# Antibody Fv variants against a Gallaecimonas STAS domain

The target is a STAS domain-containing protein from Gallaecimonas.

Target sequence: MERISLPQRLTVAQTPELWGSWKGFQKQELVVDVKDVHQVDVAGLQLLLKLKLANQLTWEAHSDALYQAASLAGVEAMLALPGQQEGQS

Starting Fv, numbered sequentially along each chain: VH: EVQLVESGGGLVQPGGSLRLSCAASGLTDNNDNMRWVRQAPGKGLEWVSLINNSGQTDYADSVKGRFIISRHNSKNILYLQMNSLRAEDTAVYFCARLFVKTSEEVWGQGTAVTVSA VL: DIQLTQSPSFLSASVGDRVTITCRASQGINKFLAWYQQKPGRAPKLLIYAASNLQSGVPSRFSGSGSGTVFTLTISSLQPEDFATYYCQQRYRLPLTFGQGTKLEIK

Computed backbone of the complex, before any changes:
Amino acid sequence: MERISLPQRLTVAQTPELWGSWKGFQKQELVVDVKDVHQVDVAGLQLLLKLKLANQLTWEAHSDALYQAASLAGVEAMLALPGQQEGQS
Amino acid sequence: EVQLVESGGGLVQPGGSLRLSCAASGLTDNNDNMRWVRQAPGKGLEWVSLINNSGQTDYADSVKGRFIISRHNSKNILYLQMNSLRAEDTAVYFCARLFVKTSEEVWGQGTAVTVSA
Amino acid sequence: DIQLTQSPSFLSASVGDRVTITCRASQGINKFLAWYQQKPGRAPKLLIYAASNLQSGVPSRFSGSGSGTVFTLTISSLQPEDFATYYCQQRYRLPLTFGQGTKLEIK
């Protein structure tokens, strides 16, 4: 499976570069490691949803910032991010 | 040691239904991707379905709309509901788990399904 | 869908021989190819993932190489327990697909 490590910041500032790297992933199984994420905005969440729509995503580790941002934006269920205890390795 | 045991196979008439189960024991990590693979008598391997830890599923075109993969995480059981069965669904059905952290892959021994009038 | 074609489909060899099996993909799959061994009446066993990575517990006489569309599995010195059917599988794009298999028999 292809592995993607998310950057510390997943915001509108990072979206063009990340999409450049991710736009070729179609109908793939991807492992997405979230452990480093500390800052997220709506643009970052929309990019993850776009990636999940096109591919099969498996989450690895946990990020409080990502989980809270997804919850506040109302996309927690769509992303199905793991809870805090699942972030422990 | 992780072990997988499939059950629920048997003889069924065309148009019938079966529910396969895959029970896991010895799990130390629940972060895995699960799948079903089948093998018709004397034939090769065919991927059937998968389910991942973010709740997404997918299916081979030959079974899409007739088969439903699901899991019960607290019981560590993977299911395959097979509806509208056809003769070409006759196969041994294997479950497999791919553990994300270790890249380890574990297979069950398979359960036989025969669809015949 | 991505089709995988193995060659040869059947191979007869002696203990100690070096054996090579080829898998060709109908389109590029990067390195996302796995190799499986299956003995009669048994489940498949993963040998190689991501074209060249040896799965834990698999003997070092097994190796894999390739990228893009052409991949090989090599057994450097065939042992009695290596007589089996071998399958390649692409894990690049859904639907996941297997090659037709290569049956390796004792000469």

All structures and binding changes are computed predictions, not measurements.

## 1. Heavy 35, light 94 and 96

Replacing heavy Arg35 with Asn, light Leu94 with Gln and light Leu96 with Arg is predicted to be highly unfavorable for binding. In the template, initially the starting design, heavy Arg35 forms a salt bridge with target Glu29, which light Leu96 grazes. Light Leu94 rests against target Lys27 and Gln56. The mutant has no reliable pose, so losing the salt bridge is only one possible cause.

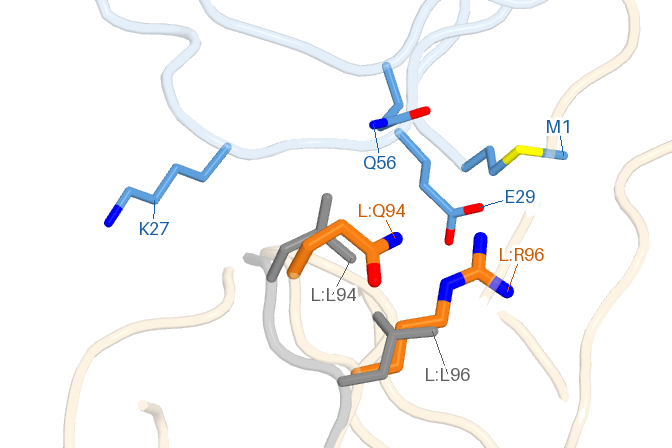
Light Leu94 to Gln and Leu96 to Arg, overlaid on the earlier pose near target Lys27, Glu29 and Gln56, with old side chains gray, new ones orange and target residues blue. The close-ups each come from a single predicted structure, whose polar contacts are dashed; only those that persist from model to model count as bonds in the text.

## 2. Heavy 100, light 92 and 93

With heavy Val100 to Ile, light Tyr92 to Gln and light Arg93 to Gln, predicted binding drops sharply. Heavy Ile100 keeps valine's packing on target Val31, Thr58 and Glu60 and adds a backbone hydrogen bond to Arg3. Light Gln92 hydrogen-bonds to target Gln28, where tyrosine packed. Light Gln93, however, gives up arginine's bond to the target Gln26 backbone, a plausible source of the decline.

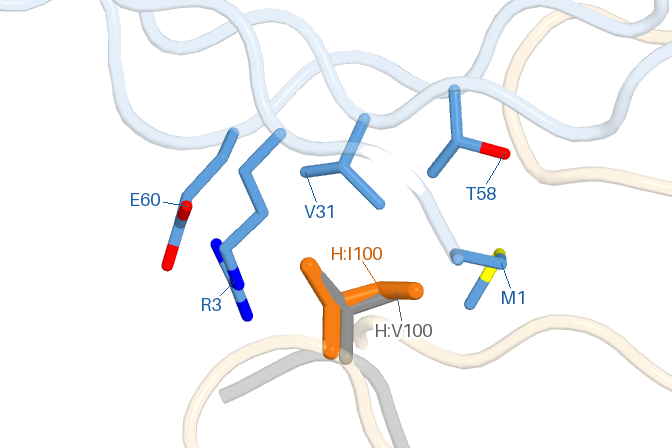
Heavy Val100 to Ile, with target Arg3, Val31, Thr58 and Glu60.

## 3. Heavy 100, light 52 and 93

Compared with the template, the mutant carrying heavy Val100 to Thr, light Ser52 to Asp and light Arg93 to Asn shows a large loss of predicted affinity. Heavy Thr100 gains a backbone bond to target Arg3 but no longer packs on Glu60. Light 52 makes no lasting contact in either form. Light Asn93 only brushes the target's Gln26–Gln28 loop, again implicating the missing arginine without isolating it.

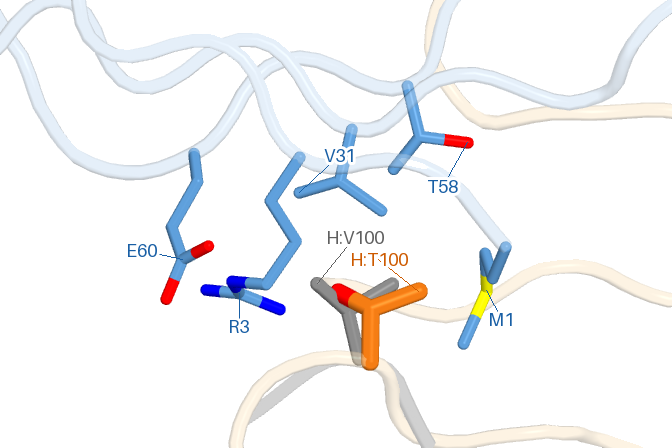
Heavy Val100 to Thr, with target Arg3, Val31, Thr58 and Glu60.

## 4. Heavy 54

Heavy Ser54 to Thr leaves modelled binding essentially unmoved. Both residues hydrogen-bond to target Lys52 and the Leu57 backbone. Threonine packs on target Lys52 and Ala80 instead of Trp59, while heavy Asn53 loses its bond to the Trp59 backbone. The gains and losses may cancel, and serine stays.

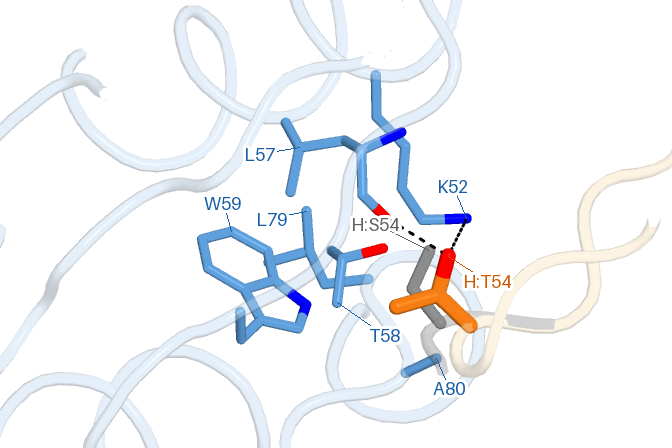
Heavy Ser54 to Thr, with target Lys52, Leu57, Trp59 and Ala80.

## 5. Light 93

Light Arg93 to Leu amounts to a major predicted setback. Leucine packs on target Lys27 and Gln28, but its side chain cannot donate a hydrogen bond to the Gln26 backbone. Since glutamine and asparagine also lose that bond, the loop probably needs arginine's reach as well as its polarity.

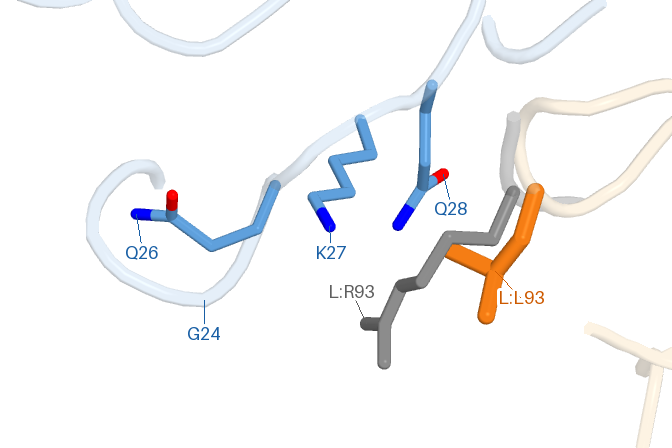
Light Arg93 to Leu, with target Gly24, Gln26, Lys27 and Gln28.

## 6. Heavy 57 and 103, light 92

The combination of heavy Thr57 to Asn, heavy Ser103 to Arg and light Tyr92 to Arg seems to help binding in the prediction. Light Arg92 trades tyrosine's packing for hydrogen bonds to target Gln28 and the Gly24 backbone. Heavy Asn57 preserves the backbone bond to target Gln56, and heavy Arg103 newly packs on target Arg3 despite their like charges. Credit cannot be divided, and all three replacements enter the template.

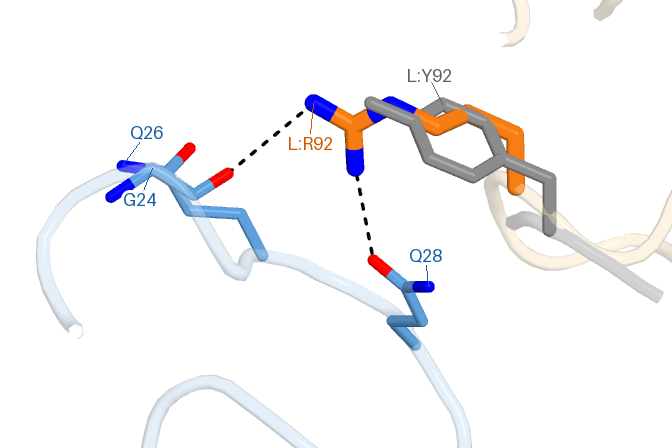
Light Tyr92 to Arg, with target Gly24, Gln26 and Gln28.

## 7. Heavy 57 and 98, light 32

Heavy Asn57 to His, heavy Leu98 to Thr and light Phe32 to Tyr are together predicted to be neutral for binding. The heavy replacements preserve the backbone bond to target Gln56 and the packing on Met1, respectively. Light Tyr32 adds a hydrogen bond to target Glu2 to phenylalanine's packing, with no evident net benefit. The template is unchanged.

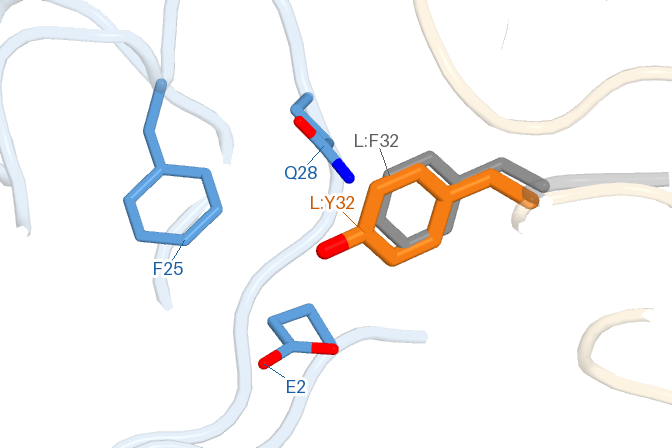
Light Phe32 to Tyr, with target Glu2, Phe25 and Gln28.

## 8. Heavy 33

When heavy Asn33 changes to His, predicted binding goes up. Histidine retains the contacts with target Met1 and Thr58, adds packing on Glu29 and Gln56, and hydrogen-bonds to Glu29. Its larger polar ring appears to bridge the neighboring target strands that carry Glu29 and Thr58. This mutant becomes the template.

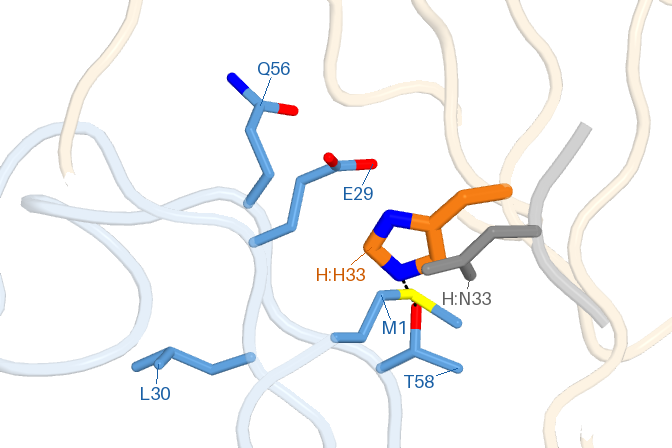
Heavy Asn33 to His, with target Met1, Glu29, Gln56 and Thr58.

## 9. Heavy 54, 56 and 57

Relative to the template, the mutant with heavy Ser54 to Gln, Gln56 to Met and Asn57 to Ser loses predicted affinity. Heavy Gln54 still bonds to target Lys52, but heavy Ser57 loses the backbone bond to target Gln56, which heavy Met56 now makes. Methionine also lacks the amide that tied heavy Gln56 to the backbone of target Lys52, Asn55 and Leu57. New bonds nearby apparently fail to compensate.

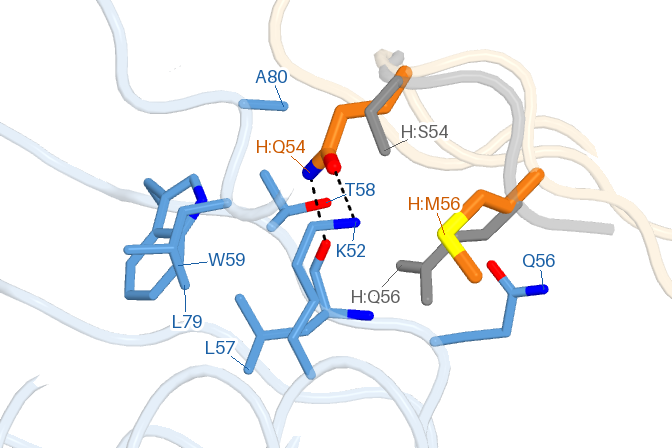
Heavy Gln56 to Met and Ser54 to Gln, with target Lys52, Gln56, Leu57 and Ala80.

## 10. Heavy 53 and 57, light 91

Replacing heavy Asn53 with Asp, heavy Asn57 with Phe and light Arg91 with Lys severely impairs modelled binding. Heavy Asp53 gains a hydrogen bond and packing at target Thr58, while heavy His33 stops packing there. Heavy Phe57 keeps the backbone bond to target Gln56, and light 91 remains marginal. These modest shifts do not explain so large a loss.

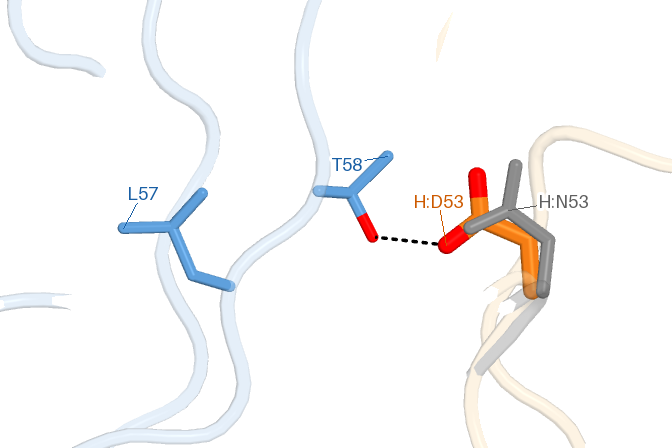
Heavy Asn53 to Asp, with target Leu57 and Thr58.

## 11. Heavy 52 and 54, light 93

For heavy Asn52 to Tyr, heavy Ser54 to Asp and light Arg93 to Tyr, the prediction is a substantial setback. In the template, these positions hydrogen-bond to the target's Leu57 backbone, Lys52, and Gly24 and Gln26 backbone, respectively. No dependable pose emerges for the mutant. Removing light Arg93 may suffice, although the bulky heavy Tyr52 could also crowd the target strand.

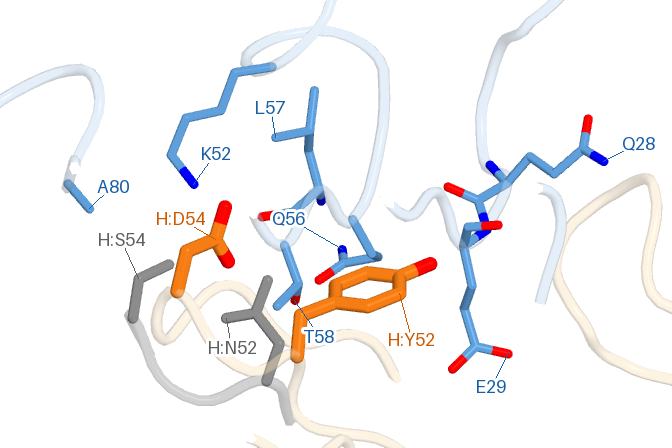
Heavy Asn52 to Tyr and Ser54 to Asp, overlaid on the earlier pose near target Lys52, Gln56, Leu57 and Thr58.

## 12. Heavy 34, light 30 and 32

Heavy Met34 to Ser, light Asn30 to Arg and light Phe32 to Asn together appear to help predicted binding. Light 30, previously without steady contact, now forms a salt bridge with target Glu2 and packs on Phe25. Light Asn32 hydrogen-bonds to target Glu2 and Gln28, where phenylalanine only packed. Heavy 34 stays out of contact. Better polar pairing is a likely explanation, though no replacement is isolated, and all three join the template.

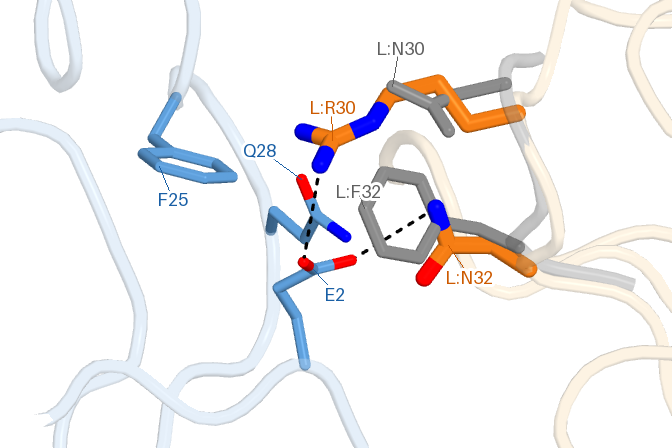
Light Phe32 to Asn and Asn30 to Arg, with target Glu2, Phe25 and Gln28.

## 13. Light 32

Light Asn32 to Asp is predicted to be roughly neutral for binding. Aspartate keeps the hydrogen bond to target Gln28 but exchanges the bond to Glu2 for a close like charge. The nearby light Arg30 may offset that repulsion. The template keeps asparagine.

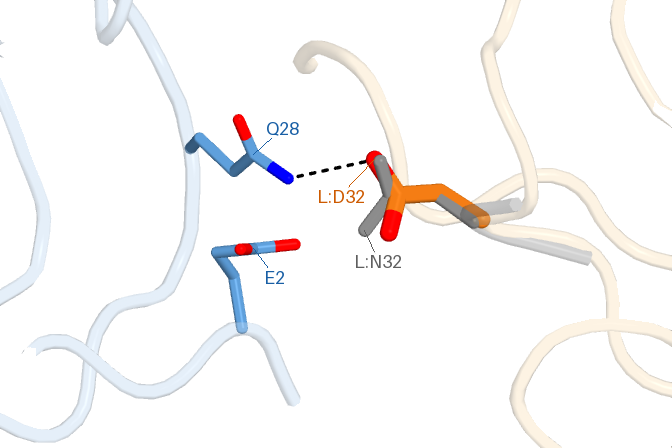
Light Asn32 to Asp, with target Glu2 and Gln28.

## 14. Heavy 56

With heavy Gln56 to Tyr, computed binding falls steeply. Tyrosine retains only packing on target Lys52, losing the hydrogen bonds to that residue and to the Asn55 and Leu57 backbone. Heavy Ser54 also releases target Lys52. Consistent with the methionine mutant, this site seems to need an amide that can both donate and accept hydrogen bonds.

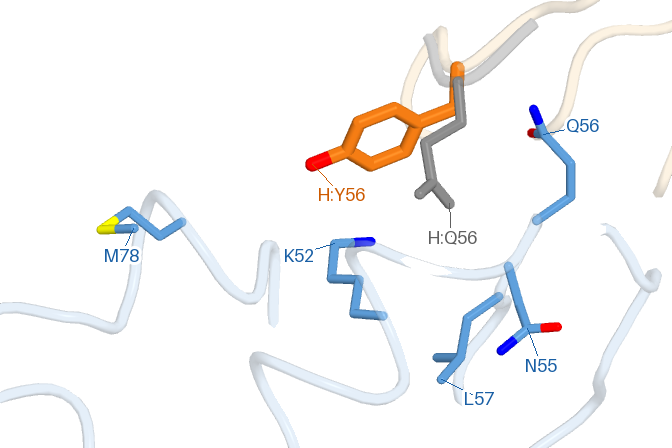
Heavy Gln56 to Tyr, with target Lys52, Asn55, Gln56 and Leu57.

## 15. Heavy 31 and 33, light 94

Against the template, the mutant carrying heavy Asn31 to Ser, heavy His33 to Ser and light Leu94 to Phe shows much lower predicted affinity. Heavy Ser31 loses the bond to the target Trp59 backbone. Heavy Ser33 still bonds to target Glu29 but gives up Met1 and Thr58. Light Phe94 keeps its backbone bond with target Lys27 and extends its packing to Gln28 and Glu29, apparently too little to make up for the shortened heavy side chains.

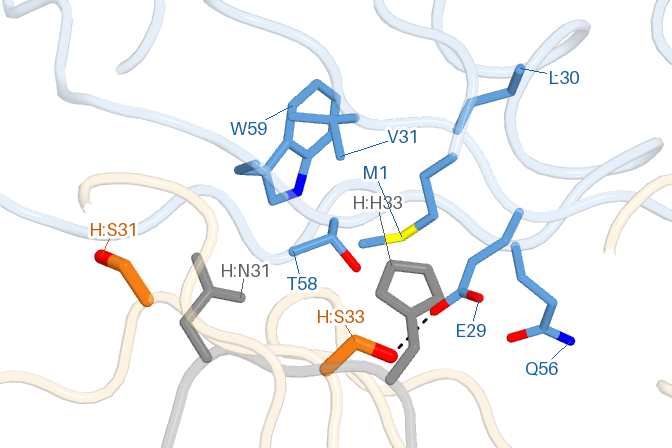
Heavy His33 to Ser and Asn31 to Ser, with target Met1, Glu29, Thr58 and Trp59.

## Final design and target preferences

The best design is mutant 12, predicted to bind far better than the start, with a confidently modelled interface. It carries heavy His33, Ser34, Asn57 and Arg103, and light Arg30, Asn32 and Arg92.

Final sequence: VH: EVQLVESGGGLVQPGGSLRLSCAASGLTDNNDHSRWVRQAPGKGLEWVSLINNSGQNDYADSVKGRFIISRHNSKNILYLQMNSLRAEDTAVYFCARLFVKTREEVWGQGTAVTVSA VL: DIQLTQSPSFLSASVGDRVTITCRASQGIRKNLAWYQQKPGRAPKLLIYAASNLQSGVPSRFSGSGSGTVFTLTISSLQPEDFATYYCQQRRRLPLTFGQGTKLEIK

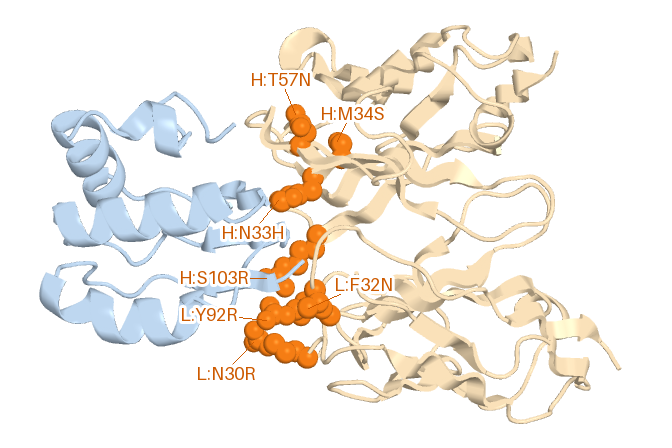
The final complex, with the target pale blue, the binder pale orange and side chains that differ from the start as orange spheres.

The predictions favor polar side chains that reach the target's exposed backbone. Single replacements give the firmest support to light Arg93 at the target's Gly24–Lys27 loop, heavy Gln56 along target Lys52–Leu57, and heavy His33 between target Glu29 and Thr58.

Evidence from combined replacements suggests positive charges opposite the target's glutamates, with light Arg30 at Glu2 and heavy Arg35 at Glu29. It also supports light Arg92 beside target Gly24 and Gln28, and heavy Asn31 at the Trp59 backbone. Heavy 54 accepts serine or threonine, and light 32 accepts asparagine or aspartate.

The models disfavor exchanging light Arg93 or heavy Gln56 for hydrophobic or aromatic residues, and probably shortening light 93 or heavy 33. Added contacts elsewhere do not make up for these anchors in any mutant tried.